Student: The target is a toxin from Actinomycetota, possibly just one domain of it: MEIHSSAGRQGVSTAEMLHAFDHSVLGDDLGEVPDRWLVIGPDWAANLLEIIVLITSTGEQMIIHAMRLRATHRILLDS

The starting design is an 89-residue minibinder: MSRRELRALEAALPEIRRRFLRHLRFDRLRLPNRGLGPEALTRAIVFSARGFAHRMARRFGFTSPEQRRRLVEAVQAILARQGYPPFRQ

This is the structural model for those sequences.
Amino acid sequence: MEIHSSAGRQGVSTAEMLHAFDHSVLGDDLGEVPDRWLVIGPDWAANLLEIIVLITSTGEQMIIHAMRLRATHRILLDS
Amino acid sequence: MSRRELRALEAALPEIRRRFLRHLRFDRLRLPNRGLGPEALTRAIVFSARGFAHRMARRFGFTSPEQRRRLVEAVQAILARQGYPPFRQ
């Protein structure tokens, strides 16, 4: 997993990002050009983070954005 | 289901099937990171597929019970072809 240098602009650490990705509870398709995914997962305090993951043409994964889960995206967790 | 509701469903299904194949591929990359055994991984993938179906129904505005049933059937057909058990609606 790679992490873009700008991913931490909202104050989420790289360690928090990796933890949330590794324990993620949802992946939602944001489009194929580029191949982007919304990932929702907890930090160590059980706060939900939203993460954007880019998938390269070779299948490599890069976190390009991370922040606390916005209210507008909480509906994605409803079943 | 009205004829209008059926046409809307049928028009959307090719895109929904394509999106689900992408969704399933990403889950296979994402979910093993949780250190799940094979049975737990299967359950997680099937549960995620159920969530996908519900999100697609909301995204495309499928409010009719028959539209929702047919959407679920399309997703479950792909799951079955990939060797997964069905989910509960």

Where do they meet?

Tutor: Mainly along the binder's first two helices. The target offers strand residues, including Leu26, Gly27, Trp37, Val39 and Ile55, along with helical Ile75 and Leu76 and the acidic Asp28, Asp29, Glu32 and Asp35. All structures and outcomes here come from computation, not measurement. Each mutant alters the binder and is compared with the reference, the best design so far.

Student: What does R34P do?

Tutor: The mutant is predicted to bind more tightly and becomes the reference. The binder's loop residue Arg34 only grazes target Asp22, His23 and Ser24, and proline makes no lasting contact. Contacts don't explain the gain, though proline may stiffen the loop.

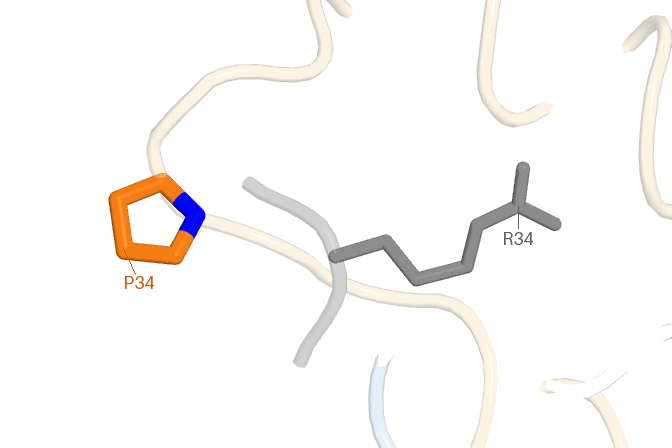
R34P, with the old binder overlaid on the new pose, the old side chain gray and the new orange; target residues, blue in these close-ups, are too distant to appear. These views use one predicted model apiece and draw its polar contacts as dashes; the text goes by what most predictions agree on, which may be fewer bonds.

Student: And F26L with R58F?

Tutor: This is expected to be a much weaker binder. In the reference, Phe26 on helix 1 rests against target Gly27, Trp37, Val39, Val53 and Ile55. Arg58 on helix 2 touches target Ile75 and hydrogen-bonds to the backbone there and at Asp78. The mutant has no reliable pose, and either change could be responsible.

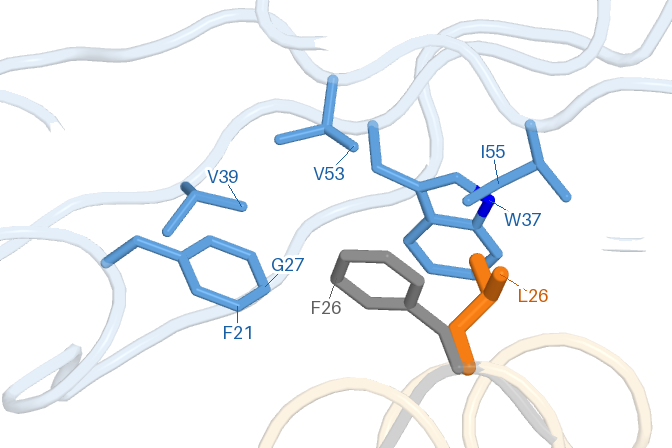
F26L overlaid on the earlier pose, with target Phe21, Gly27, Trp37, Val39, Val53 and Ile55.

Student: What about G51Q?

Tutor: Predicted binding is far weaker. Neither residue at this helix 2 position keeps a target contact, so the cause is unclear. Perhaps a larger side chain lacks room.

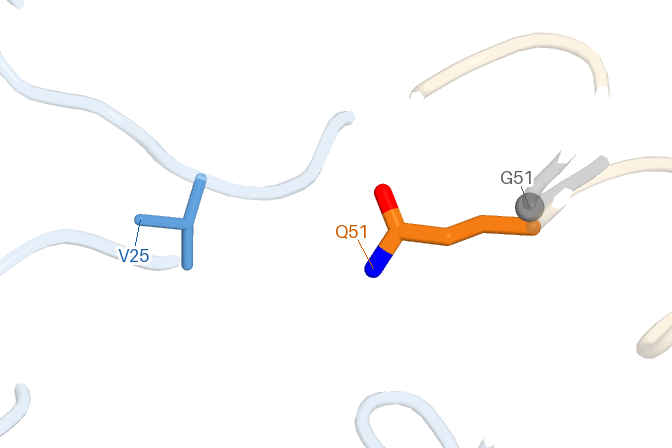
G51Q, with target Val25.

Student: How does Q76N fare?

Tutor: It is predicted to bind more weakly. Neither amide, on helix 3, steadily touches the target. However, the salt bridge from binder Arg59 to target Asp28 disappears, suggesting an indirect effect.

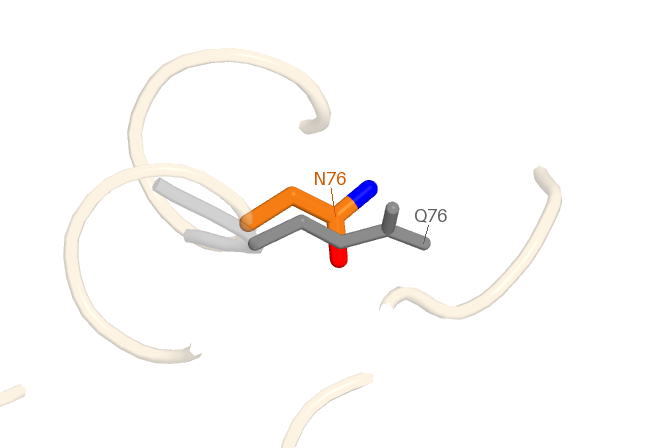
Q76N, with no target residue near enough to show.

Student: Suppose N33R and F60L come together?

Tutor: That mutant is expected to be a stronger binder, and both changes join the reference. In the loop, Asn33 brushes target Asp22, while arginine brushes Asp22 and His23. Position 60, on helix 2, has no stable contact before or after. These contacts offer little explanation, and neither change can take the credit alone.

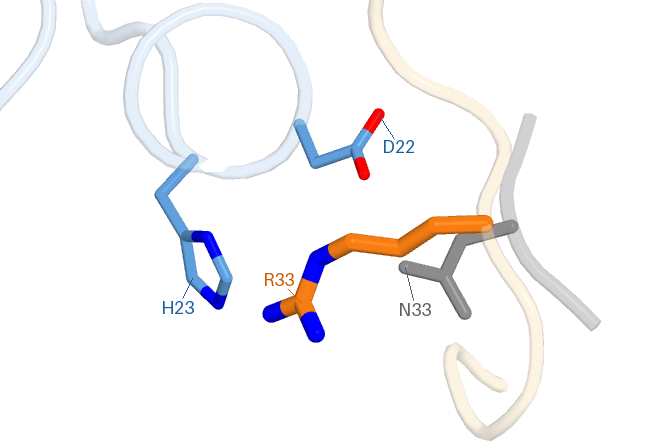
N33R, with target Asp22 and His23.

Student: What happens with R55K?

Tutor: It is predicted to bind much more weakly. Arg55 on helix 2 forms a salt bridge with target Asp28 and lies against Leu26 and Leu76. Lysine keeps the bridge but loses both leucines, and a new bridge from binder Arg25 to target Asp35 doesn't compensate. Arginine's length and flat end seem to matter alongside its charge.

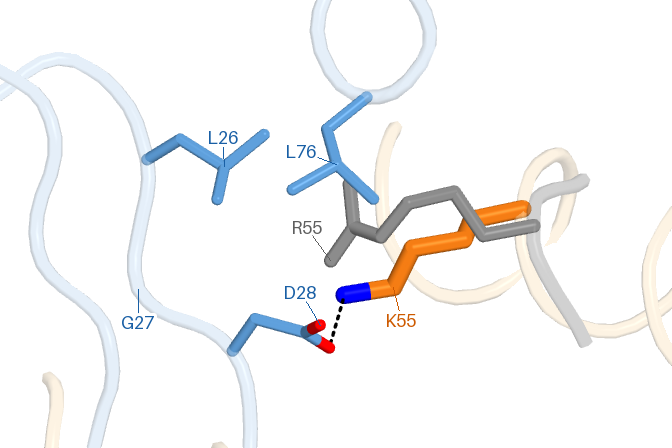
R55K, with target Leu26, Gly27, Asp28 and Leu76.

Student: And F26M?

Tutor: A far weaker binder is expected, with no dependable pose. Methionine is hydrophobic but flexible, and probably cannot replace a broad ring against target Gly27, Trp37 and their aliphatic neighbours.

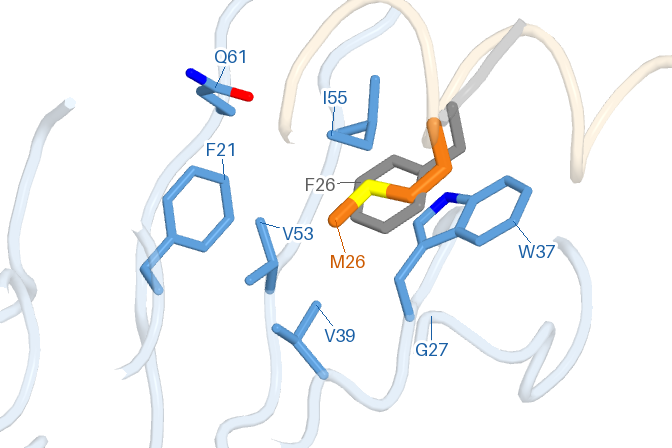
F26M, with target Phe21, Gly27, Trp37, Val39, Val53, Ile55 and Gln61.

Student: What about R22N?

Tutor: Predicted binding weakens sharply. Arg22 on helix 1 forms salt bridges with target Asp29 and Asp35 and leans on Glu32 and Trp37. Asparagine retains only Trp37. Binder Arg18 also loses its bridge to target Glu32, although binder Arg19 gains one to Asp29. A short, neutral side chain apparently serves this acidic cluster poorly.

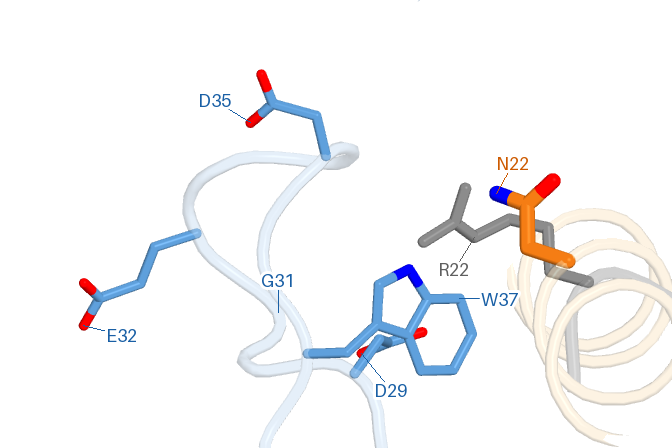
R22N, with target Asp29, Gly31, Glu32, Asp35 and Trp37.

Student: How does R55E compare?

Tutor: It is expected to be a much weaker binder, and its placement is uncertain. Glutamate probably repels target Asp28, arginine's former partner, and is shorter for reaching the two leucines.

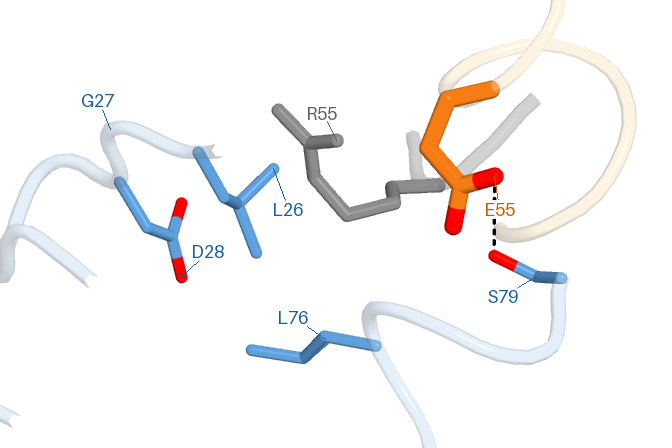
R55E, with target Leu26, Gly27, Asp28, Leu76 and Ser79.

Student: And R18E with R22E?

Tutor: The pair is predicted to bind far more weakly. These helix 1 arginines bridge to target Glu32, Asp29 and Asp35, whereas the mutant finds no convincing pose. Acids facing acids is the likely trouble, though each change's share is unknown.

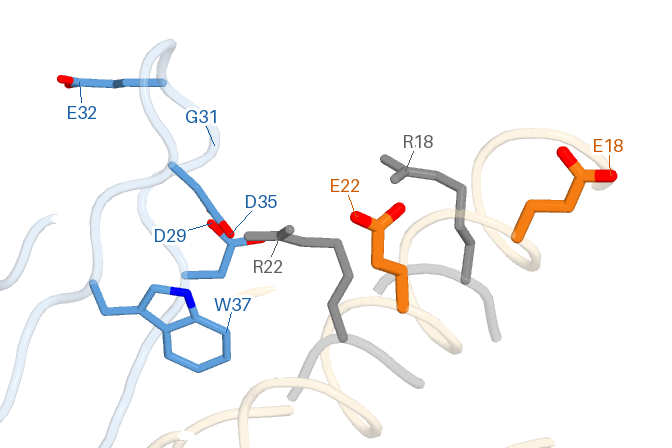
R18E and R22E, with target Asp29, Gly31, Glu32, Asp35 and Trp37.

Student: What does F26I give?

Tutor: A much weaker binder is predicted, without a trustworthy pose. Branched isoleucine, like methionine, lacks the flat ring that covers target Gly27 and meets Trp37. Hydrophobicity alone appears insufficient.

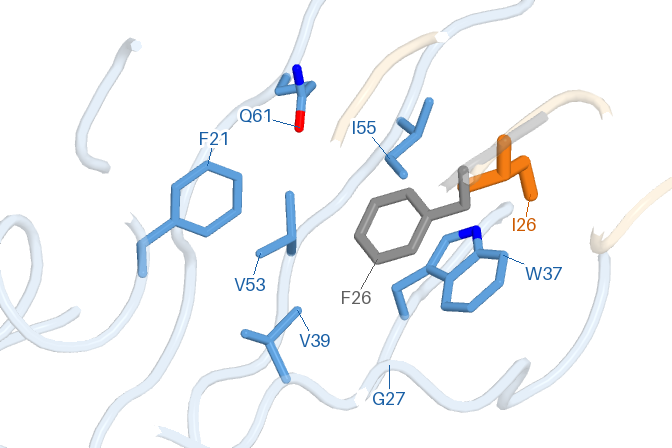
F26I, with target Phe21, Gly27, Trp37, Val39, Val53, Ile55 and Gln61.

Student: And R30N?

Tutor: It is expected to bind much more weakly. Arg30 on helix 1 stretches across target Phe21, Leu26 and Gly27, hydrogen-bonding to Ser24 through both side chain and backbone. Asparagine keeps only Phe21 and adds a hydrogen bond to target Gln61, while binder Arg19 gains a bridge to Asp29. The lost reach probably outweighs those additions.

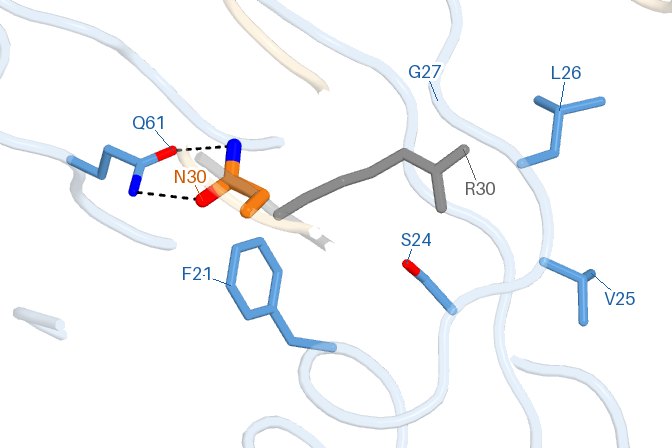
R30N, with target Phe21, Ser24, Val25, Leu26, Gly27 and Gln61.

Student: What about R30P?

Tutor: Predicted binding is far weaker, and no pose is credible. Proline cannot supply arginine's hydrogen bonds to target Ser24, and it may also distort helix 1.

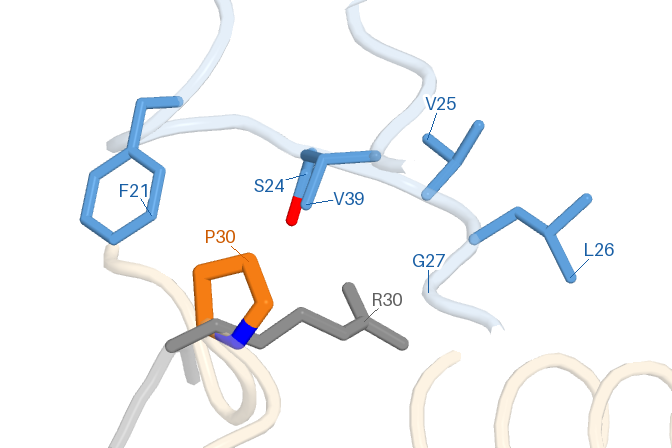
R30P, with target Phe21, Ser24, Val25, Leu26, Gly27 and Val39.

Student: How does H23Q fare?

Tutor: It is predicted to bind more tightly and becomes the reference. Binder His23, on helix 1, only skims target Gly27 and Trp37. Glutamine hydrogen-bonds to the Gly27 backbone and settles against Trp37, and binder Arg58 gains packing with target Ile75. The flexible amide plausibly reaches the strand's backbone more easily than a ring does.

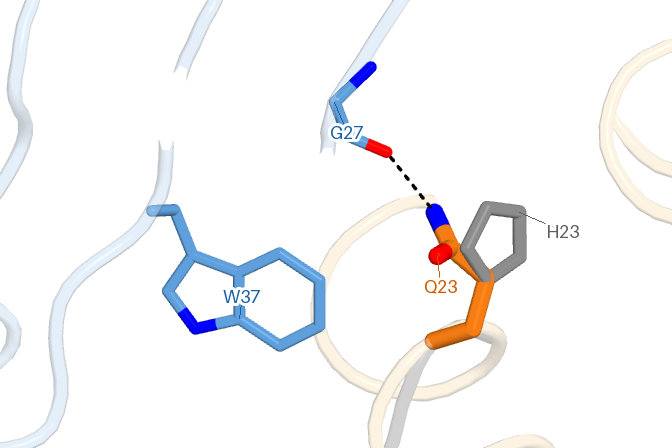
H23Q, with target Gly27 and Trp37.

Student: And F26L with R55M?

Tutor: This is expected to be a far weaker binder, with no well-defined pose. Leucine lacks the ring that meets target Trp37. Methionine can make neither Arg55's bridge to target Asp28 nor its hydrogen bond to the Gly27 backbone in this reference. Both losses may contribute.

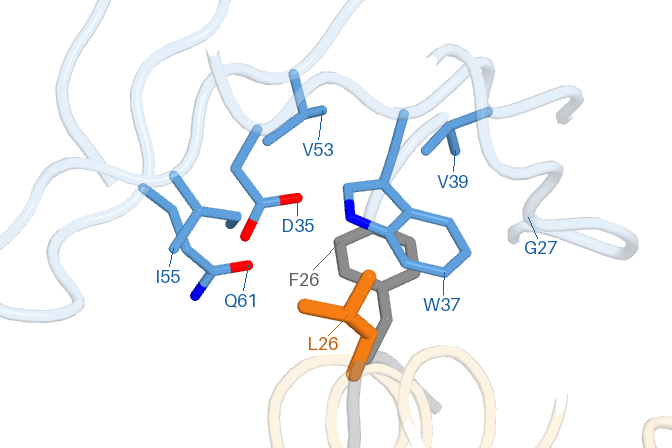
F26L overlaid on the earlier pose, with target Gly27, Asp35, Trp37, Val39, Val53, Ile55 and Gln61.

Student: What does R33S do?

Tutor: Predicted binding is about the same, so the reference keeps Arg33. Arginine only brushes target Asp22, and serine has no persistent contact. This loop position apparently doesn't need a positive charge.

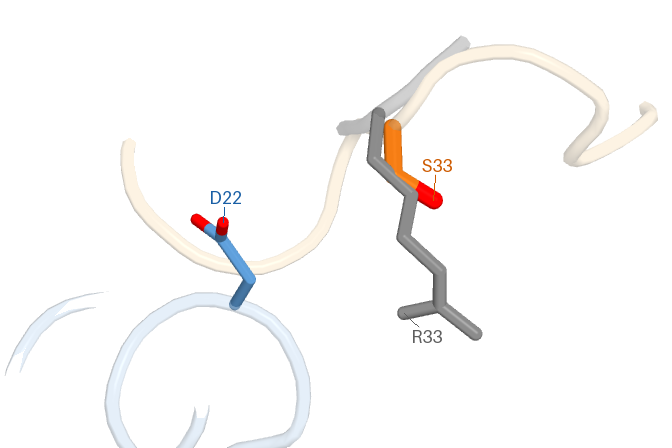
R33S, with target Asp22.

Student: What about Q23D?

Tutor: The mutant is predicted to bind much more weakly and cannot be placed reliably. Aspartate lacks glutamine's hydrogen-bond donor for the target Gly27 backbone, and its charge probably suits the acidic surroundings poorly.

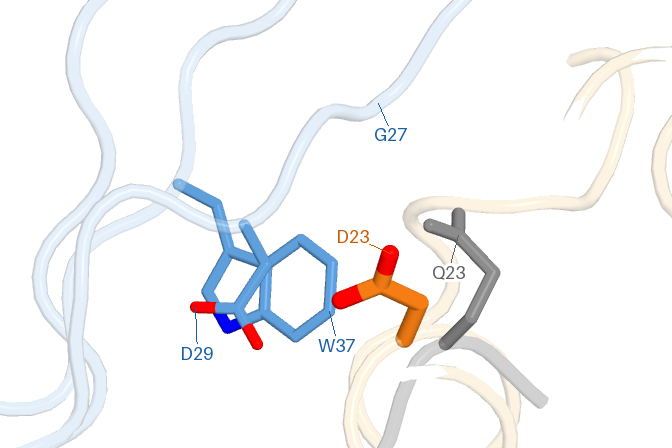
Q23D overlaid on the earlier pose, with target Gly27, Asp29 and Trp37.

Student: And R19P with R30E?

Tutor: A far weaker binder is expected, with its pose unresolved. Arg19 only grazes target Asp29, but proline could disrupt helix 1. Glutamate probably cannot reproduce Arg30's packing and hydrogen bonds to target Ser24. The two effects cannot be separated.

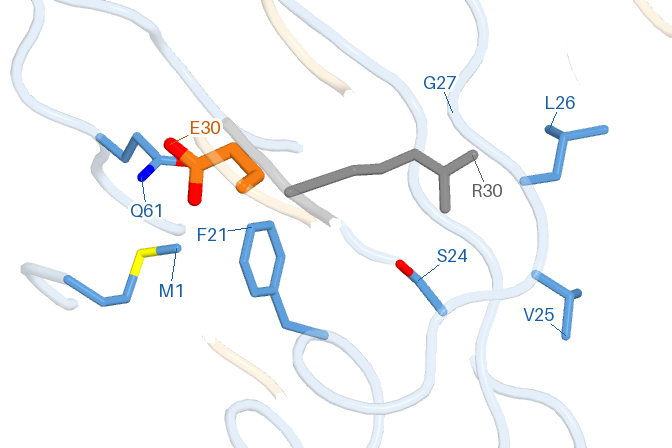
R30E overlaid on the earlier pose, with target Met1, Phe21, Ser24, Val25, Leu26, Gly27 and Gln61.

Student: Which design is best overall?

Tutor: The one carrying H23Q, N33R, R34P and F60L. It is predicted to bind much more tightly than the start, with a confidently modelled interface.

Its sequence is: MSRRELRALEAALPEIRRRFLRQLRFDRLRLPRPGLGPEALTRAIVFSARGFAHRMARRLGFTSPEQRRRLVEAVQAILARQGYPPFRQ

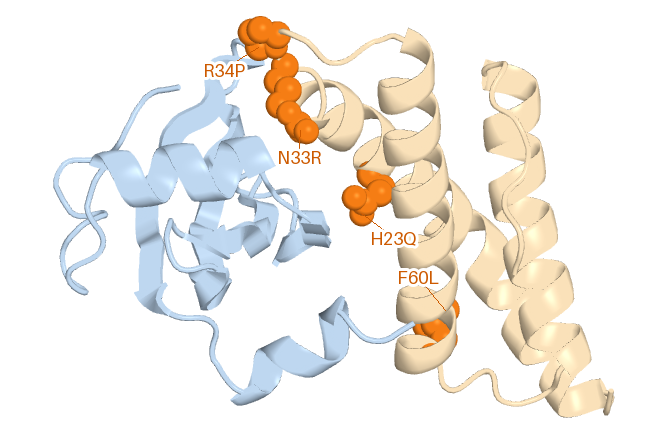
The final complex, with the target pale blue, the binder pale orange and the changed side chains as orange spheres.

Student: So what does this target want from a binder?

Tutor: On helix 1, the predictions favor aromatic Phe26 against target Gly27, Trp37, Val39 and Ile55, with Gln23 beside it to hydrogen-bond to the strand's backbone. They favor long, positive side chains around these: Arg22 for target Asp29 and Asp35, Arg30 for Ser24 and Leu26, and, on helix 2, Arg55 for Asp28 and the leucines. Binder Arg18, Arg58 and Arg59 add contacts, though none is changed on its own. In the binder's loop, Pro34 is favored and position 33 looks tolerant.

The predictions argue against aliphatic replacements for Phe26, shorter or acidic residues at positions 22, 30 and 55, aspartate at 23, and proline within helix 1. They also favor keeping binder Gly51 and Gln76, even though neither steadily touches the target.